Supplementary Note: Sequential replacements in an 84-residue minibinder against Yersinia alpha-related fimbriae chaperone 1

The target is alpha-related fimbriae chaperone 1 from Yersinia, a member of a family of chaperones that help assemble fimbriae on the bacterial surface. The sequence used may represent one domain of it.

Target sequence: MMSRYTLPLLCLQLLFFVSENSYANLVADPTRTTIEGLQKNRTVRAYNSGDTPLYLDVTLVRIENPGEIAEIKTPIGEIKRPEMIFNPTRITLAPNQEREINLIPLQMPQQETLYRLYINPVLDLKPASLSAKPEQTISAPMILSIAYGVLIHHVPEKKMQRKSWSHQCVAEGIQLTATGNVRSQFTRLNLWSKKQKQKETEKSKSIYPGTPYIVPVKQLSGEADGVPFDLHCP

Starting design: MDNRELIEDIIELFKKVRAIKDLEERYEAIKKGLEELLKRFGFTEFIIVIDEKKLNGSLGFDIELYFKKAGETEDDEILIFLEA

The structures and the binding outcomes described here are all computed, and however plausible they look, none has been measured.

The starting design meets the target through three regions. Its first helix lays I7, I11, F14 and R18 along a largely hydrophobic strip that includes the target's Y23, I143, L144, I146 and Y148. Its third strand runs beside the target strand spanning I143 to G149, with binder residues E77, L79, F81 and E83 forming backbone-to-backbone hydrogen bonds to G149, A147, S145 and I143. Between the second and third strands, a loop carries E72, T73 and E74 into a polar, positively charged area around the target's R32, R183, S206 and Y208. Each trial below applies its replacements to the reference, meaning the best design so far, and is compared with it.

Trial 1. The replacements are L55I + E83K. L55, on the binder's first strand, has no steady target contact, while E83, near the end of the third strand, pairs through its backbone with the target's I143. The double replacement comes out behind in the prediction, and the reference is unchanged. The modelled pose shifts: K83 now pairs with the target's S145, and I55 still touches nothing steadily. Elsewhere, binder I7 loses the target's Y148 and I47 loses I69. These losses probably outweigh a few new polar contacts near the loop, but the trial cannot say which replacement moves the pose.

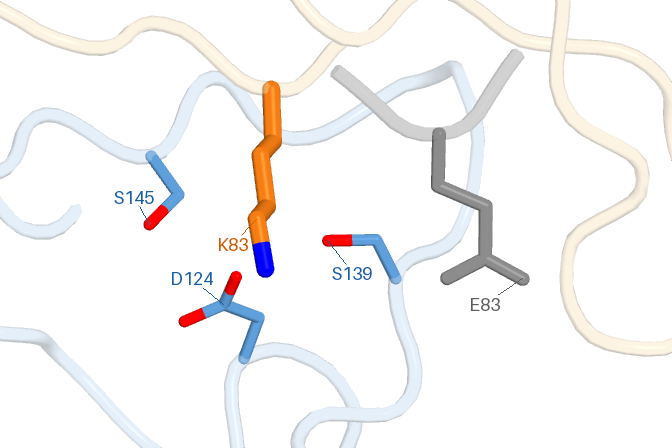
Trial 1, E83K, with the old side chain gray, the new one orange, the target's D124, S139 and S145 blue, and the old binder laid onto the new pose. These views use one predicted model apiece and draw its polar contacts as dashes; the text follows the consensus of the predictions, so the two can differ.

Trial 2. The replacements are I7N + E83I. On the helix, I7 packs against the target's I146 and Y148; on the third strand, E83 offers only its backbone pairing with I143. This pair is predicted to be beneficial, and it becomes the reference. N7 still packs on I146 and Y148 and adds hydrogen bonds to the target's N25 and Y148 and to the backbone of L26. I83 keeps the strand pairing and also packs on I143. Binder N3 gains hydrogen bonds to Y148 and the backbone of A28. A likely reason is that this patch offers polar partners which isoleucine cannot use, though the share owed to I83 is unresolved.

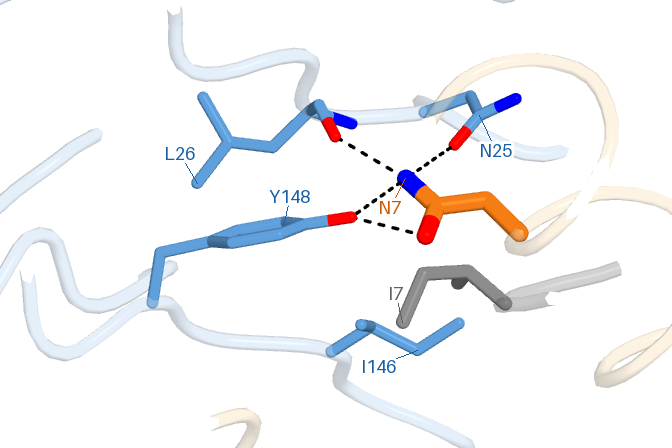
Trial 2, I7N, shown with the target's N25, L26, I146 and Y148.

Trial 3. The replacements are E8Q + E74L. E8, on the helix, has only a glancing contact with the target's N25. E74, in the loop, is heavily engaged: a salt bridge with R183, hydrogen bonds to S206 and Y208, a hydrogen bond from its own backbone to R32, and packing on L151, H153 and R183. By the model, this version is less likely to bind, so the reference stands. L74 retains only packing on the target's R32 and R183, and Q8 grazes Y23. Leucine has no charge to offer an arginine, which may explain the drop, although E8Q is not separated from it.

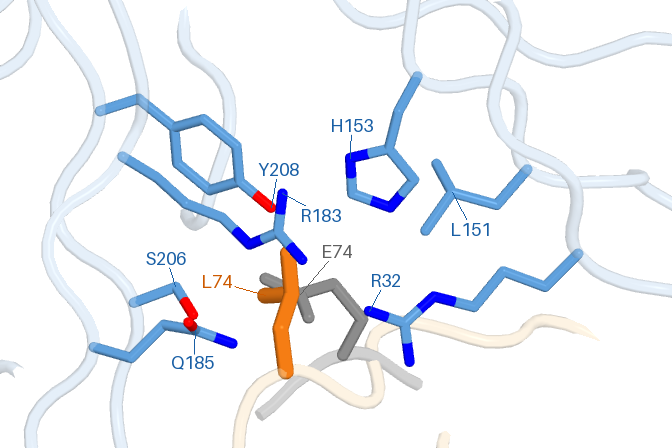
Trial 3, E74L, shown with the target's R32, L151, H153, R183, Q185, S206 and Y208.

Trial 4. The replacements are N7I + D9E. N7 hydrogen-bonds to the target's N25, Y148 and the backbone of L26 while packing on I146 and Y148; D9, also on the helix, has no steady contact. The prediction falls sharply behind the reference, which is kept. I7 makes only slight contact with the same four target residues, and binder N3 loses its hydrogen bonds to A28 and Y148. E9 remains without a steady contact, so the loss of polar bonds around position 7 is the more visible explanation.

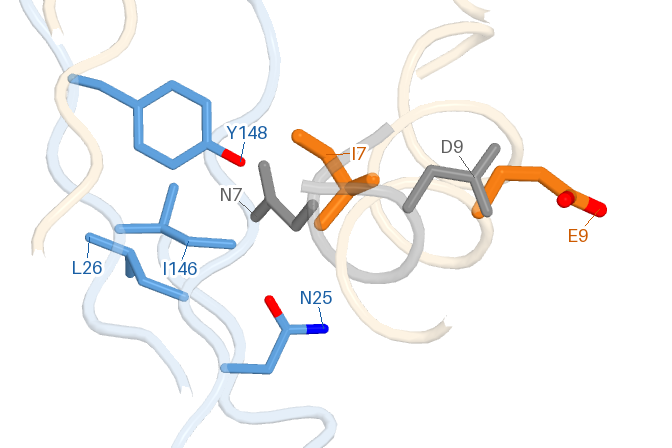
Trial 4, N7I + D9E, shown with the target's N25, L26, I146 and Y148.

Trial 5. The replacements are E8R + R18K. E8 lightly touches the target's N25, and R18, farther along the helix, hydrogen-bonds to the backbone of A140 and packs on M142. The pair is predicted to be neutral, and the reference is not replaced. K18 keeps the packing on M142 without the bond to A140, R8 finds no steady partner, and binder N3 loses a hydrogen bond to Y148. The modest contacts at both positions fit a small effect, since a positive, flexible side chain is retained at 18.

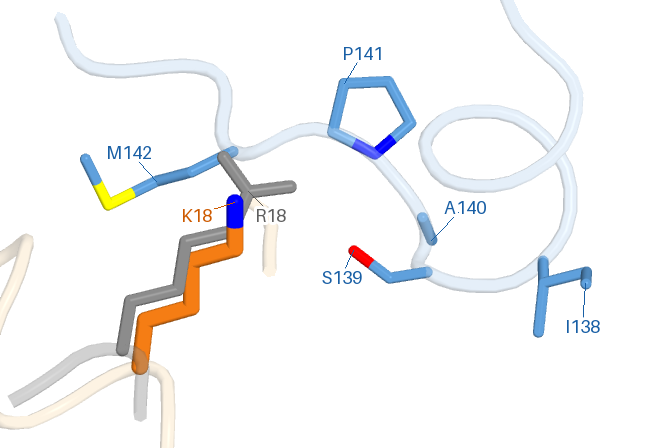
Trial 5, R18K, shown with the target's I138, S139, A140, P141 and M142.

Trial 6. The replacements are L79I + L82R, both on the third strand. L79 packs on the target's Y118 and pairs through its backbone with A147; L82 packs on M142 and L144. Together they are predicted to be strongly deleterious, and the reference carries on. I79 reproduces both contacts of L79. R82 still packs on M142 but loses L144, and binder R4 loses V27. A charged side chain probably suits this hydrophobic spot poorly, though a subtler cost from I79 cannot be excluded.

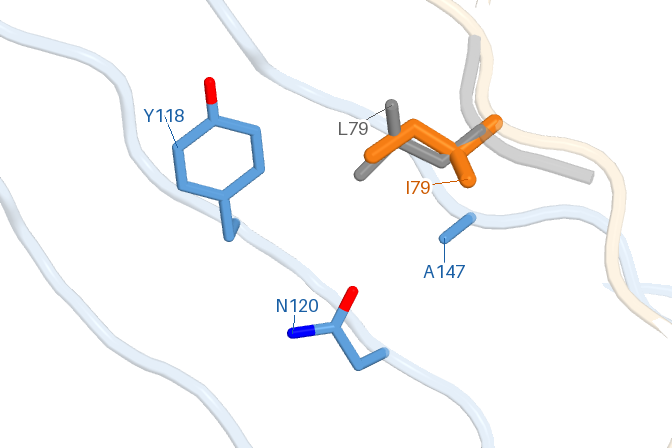
Trial 6, L79I, shown with the target's Y118, N120 and A147.

Trial 7. The replacements are E45D + S58R. E45, on the first strand, brushes the target's K203 and S204; S58, on the second, has no steady contact. The combination comes out ahead in the prediction and is carried forward as the reference. R58 forms a hydrogen bond to the backbone of the target's P141, whereas D45 sits near E202, a like charge. Binder N7 also packs on N25. The new bond from R58 is the likelier source of the gain, because D45 acquires no favorable contact, but neither replacement is tested alone.

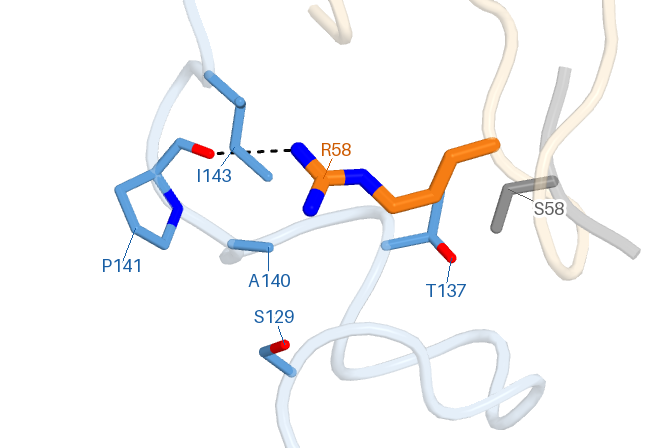
Trial 7, S58R, shown with the target's S129, T137, A140, P141 and I143.

Trial 8. The replacements are N7F + E74W. N7 holds its hydrogen bonds to the target's N25, Y148 and L26 backbone, and E74 holds its salt bridge with R183 and bonds to R32, S206 and Y208. The model puts this version far behind, and the reference remains. F7 packs on Y23, N25, L144 and I146 but forms no hydrogen bonds; W74 has little more than a passing contact with S206, and the pose shifts. Both aromatic side chains lack the polar groups that served these positions, a plausible cause that the trial cannot divide between them.

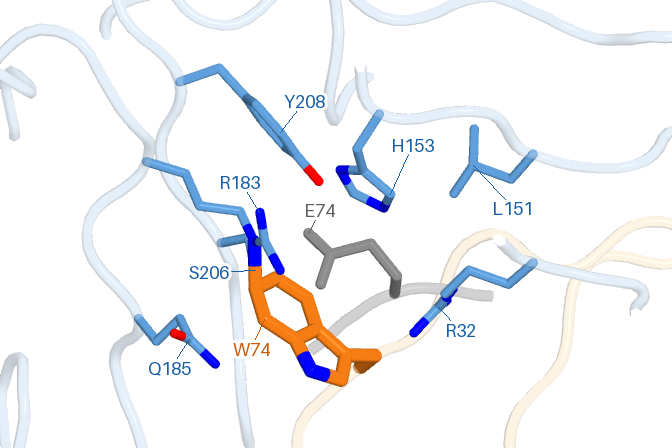
Trial 8, E74W, shown with the target's R32, L151, H153, R183, Q185, S206 and Y208.

Trial 9. The replacements are E74R + I80Y. E74 makes the same salt bridge and hydrogen bonds as before, while I80, on the third strand, lightly touches the target's L144, S145 and I146. The outcome is a large predicted loss, leaving the reference as it was. R74 retains just a faint contact with I69, and binder T73 loses its hydrogen bond to Q185. Y80 packs on I146, but binder I10 no longer does. Reversing the charge at 74 beside the target's R32 and R183 is probably unfavorable; the effect of Y80 remains open.

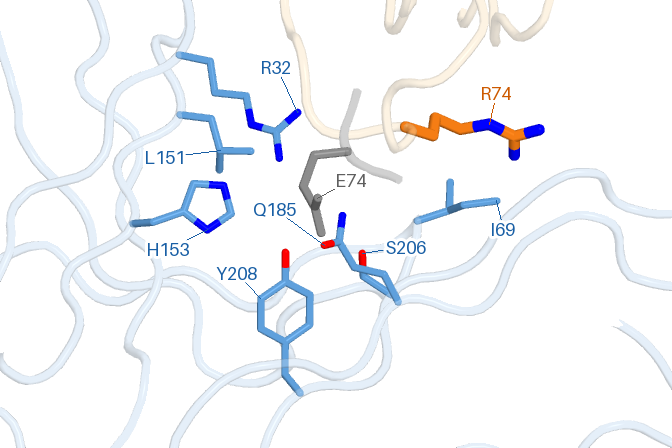
Trial 9, E74R, shown with the target's R32, I69, L151, H153, Q185, S206 and Y208.

Trial 10. The replacements are K68E + L79Q. K68, on the second strand, has slight contact with the target's R32 and S204; L79 packs on Y118 and pairs with the backbone of A147. This pair is predicted to be highly damaging, and the reference is retained. Q79 keeps the backbone pairing but loses the packing on Y118, and E68 only skims S204. Binder Y66 gains a hydrogen bond to K73, evidently without compensating. A polar amide is probably a weaker neighbor for the tyrosine ring than leucine, although K68E may contribute.

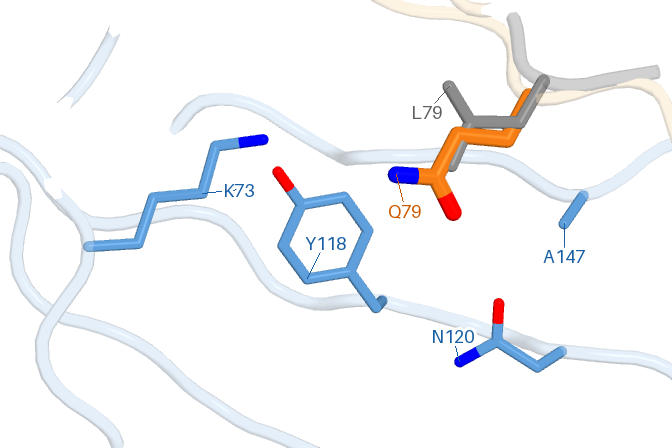
Trial 10, L79Q, shown with the target's K73, Y118, N120 and A147.

Trial 11. The replacements are G57H + E74Y. G57, in the loop between the first two strands, has no steady contact, and E74 keeps its full set of polar contacts with the target. The model rates the result much less likely to bind, so the reference persists. H57 gains a backbone pairing with the target's L130 and packs on S131 and A132. Y74 preserves the backbone hydrogen bond to R32 and packs on R32 and H153, but the salt bridge with R183 and the bonds to S206 and Y208 are gone. Their loss may outweigh what H57 adds.

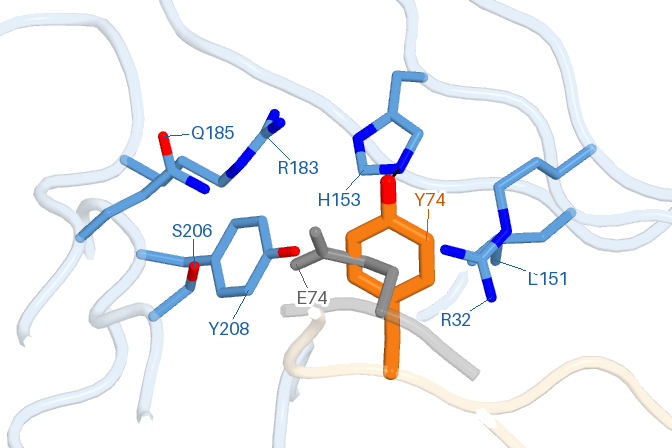
Trial 11, E74Y, shown with the target's R32, L151, H153, R183, Q185, S206 and Y208.

Trial 12. The replacements are N7E + L82K. N7 bonds to the target's N25, Y148 and L26 backbone; L82 packs on M142 and L144. Predicted binding drops by a wide margin, and the reference does not move. E7 packs on L144 and I146 without any hydrogen bond, K82 pairs through its backbone with S145, and the pose shifts. Placing two charged side chains against a mostly hydrophobic strip is a likely problem, but the shift prevents assigning it to either one.

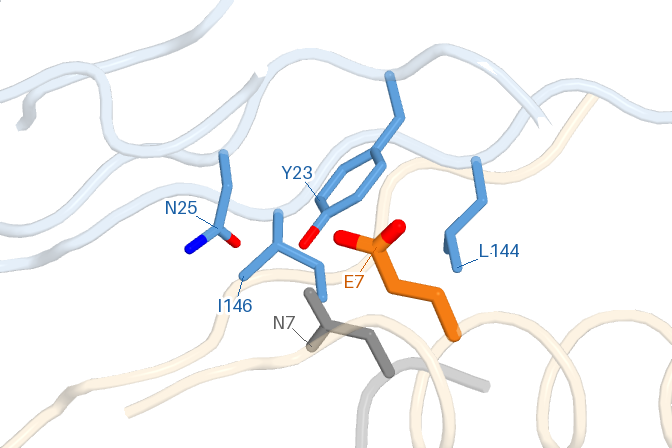
Trial 12, N7E, shown with the target's Y23, N25, L144 and I146 and the old binder laid onto the new pose.

Trial 13. The replacements are E72S + E74Y, neighbors in the loop. E72 forms a salt bridge with the target's R32, and E74 forms another with R183 alongside its hydrogen bonds. The pair is predicted to be severely damaging; the reference holds. S72 has only marginal contact with S204, and Y74 has no steady contact at all. Two negative charges leave a region rich in target arginine, which probably accounts for much of the loss, jointly rather than separably.

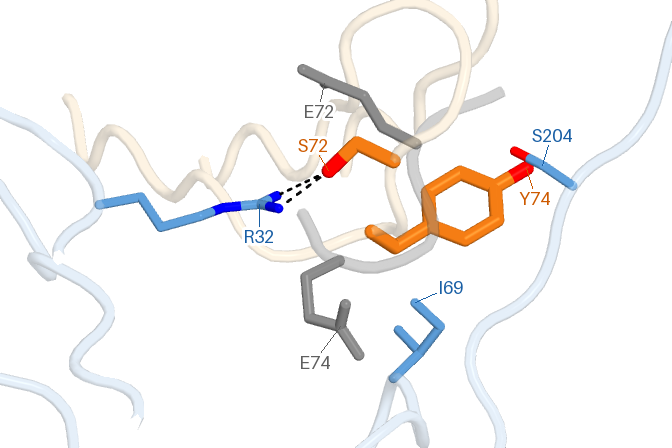
Trial 13, E74Y + E72S, shown with the target's R32, I69 and S204 and the old binder laid onto the new pose.

Trial 14. The replacements are K15M + D45E. K15, on the helix, lightly touches the target's N21 and M142, and D45 lies near the like-charged E202. Both together are tolerated in the prediction, with essentially no change, and the reference stays in place. M15 packs on M142, while E45 makes slight contact with E202, K203 and S204. The limited role of either residue beforehand is consistent with this.

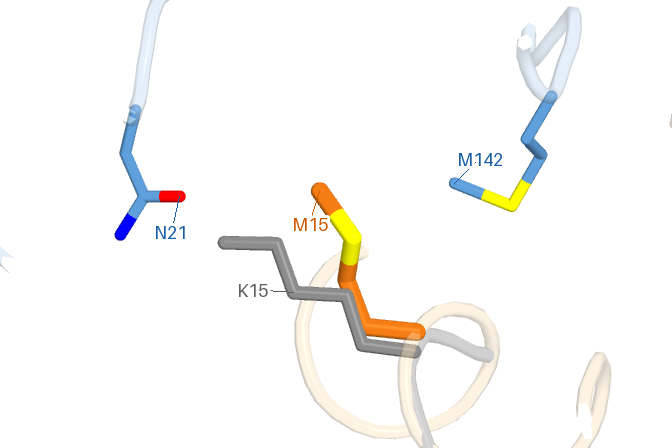
Trial 14, K15M, shown with the target's N21 and M142.

Trial 15. The replacements are N3Q + A84V. N3, at the start of the helix, hydrogen-bonds to the backbone of the target's A28 and packs on Y148; A84, at the chain's end, has no steady contact. This version is predicted to be advantageous and becomes the reference. Q3 keeps both contacts and also packs on V27, while V84 still touches nothing steadily. Binder R4 gains a hydrogen bond from its backbone to N25, and Y66 packs on I69 and E71. The longer amide side chain plausibly accounts for the added reach, though A84V is not excluded.

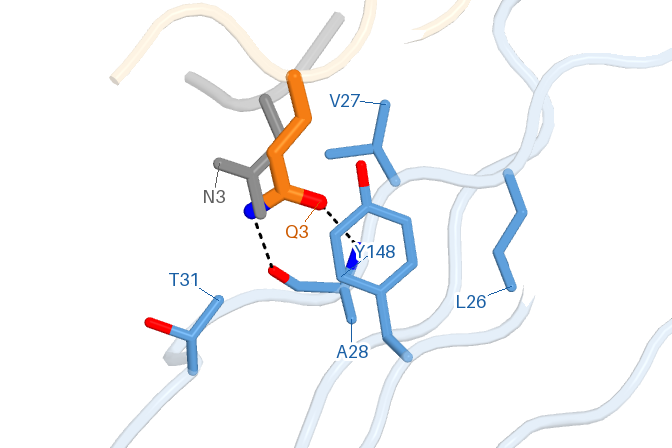
Trial 15, N3Q, shown with the target's L26, V27, A28, T31 and Y148.

Trial 16. The replacements are Y66W + I78L. Y66, on the second strand, packs on the target's I69 and E71; I78, on the third, packs on Y148. The prediction places the pair far behind the reference, which is kept. W66 adds R116 to the contacts of Y66, and L78 exchanges Y148 for R116 and G149. The pose shifts, and binder Q3 and R4 lose hydrogen bonds to A28 and N25. Those losses may matter, but the contacts do not fully explain so large a drop.

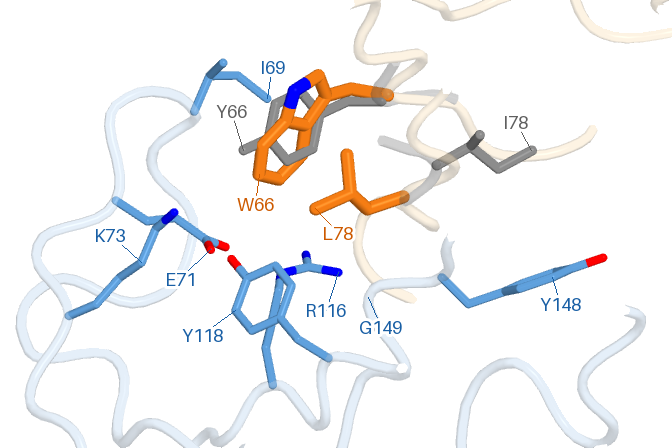
Trial 16, Y66W + I78L, shown with the target's I69, E71, K73, R116, Y118, Y148 and G149.

Trial 17. The replacements are E8K + E74R. E8 now hydrogen-bonds to and packs on the target's Y23, and E74 retains its salt bridge with R183 and its bonds to R32, S206 and Y208. By the model, binding becomes far less likely, and the reference is unchanged. K8 has no steady contact, and R74 lies near K205, a like charge. Binder R4 also loses its bond to N25. Positive charge at 74 probably clashes with this basic region, while the lost contact with Y23 may add to the cost.

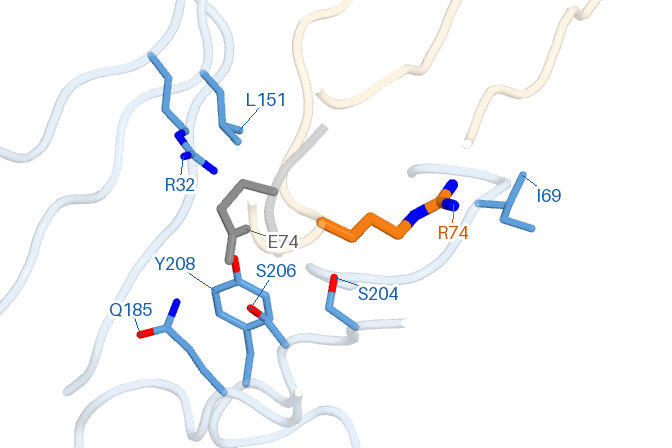
Trial 17, E74R, shown with the target's R32, I69, L151, Q185, S204, S206 and Y208.

The overall best design is the reference set in trial 15. It differs from the start by N3Q + I7N + E45D + S58R + E83I + A84V, and its predicted advantage over the start is large.

Final design: MDQRELNEDIIELFKKVRAIKDLEERYEAIKKGLEELLKRFGFTDFIIVIDEKKLNGRLGFDIELYFKKAGETEDDEILIFLIV

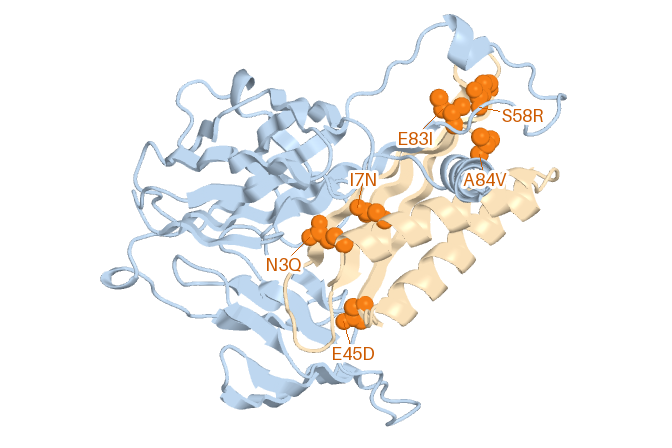
The whole final complex, with the target pale blue, the binder pale orange, and the side chains that differ from the start as orange spheres.

What the predictions favor is a binder that joins hydrophobic packing to well-placed polar groups. At helix position 7, asparagine serves the target's N25, L26 backbone and Y148; isoleucine, phenylalanine and glutamate all fall far behind there, each alongside another replacement. Position 3 favors an amide that reaches the backbone of A28, with glutamine in the best design.

The loop wants negative charge. Position 74 appears to need glutamate, facing R32 and R183: leucine, tryptophan, arginine and tyrosine all lose, though never tested alone. E72, which pairs with R32, is worth keeping, on thinner evidence.

Along the third strand, the backbone pairing with the target's I143 to G149 should be preserved. Leucine suits 79, beside Y118, and 82, beside M142 and L144; lysine or arginine at 82 accompanies large losses. At 83, isoleucine appears in a favorable pair and lysine in an unfavorable one. Arginine at 58 is a reasonable choice for reaching the backbone near P141.

Positions 15, 18 and 45 look more forgiving, at least for the replacements tried. The main things to avoid are positive charge or bulky aromatics at 74, loss of the hydrogen bonds at 7, and charged side chains against the hydrophobic strip. Because every trial combines two replacements, these remain working preferences, not isolated effects.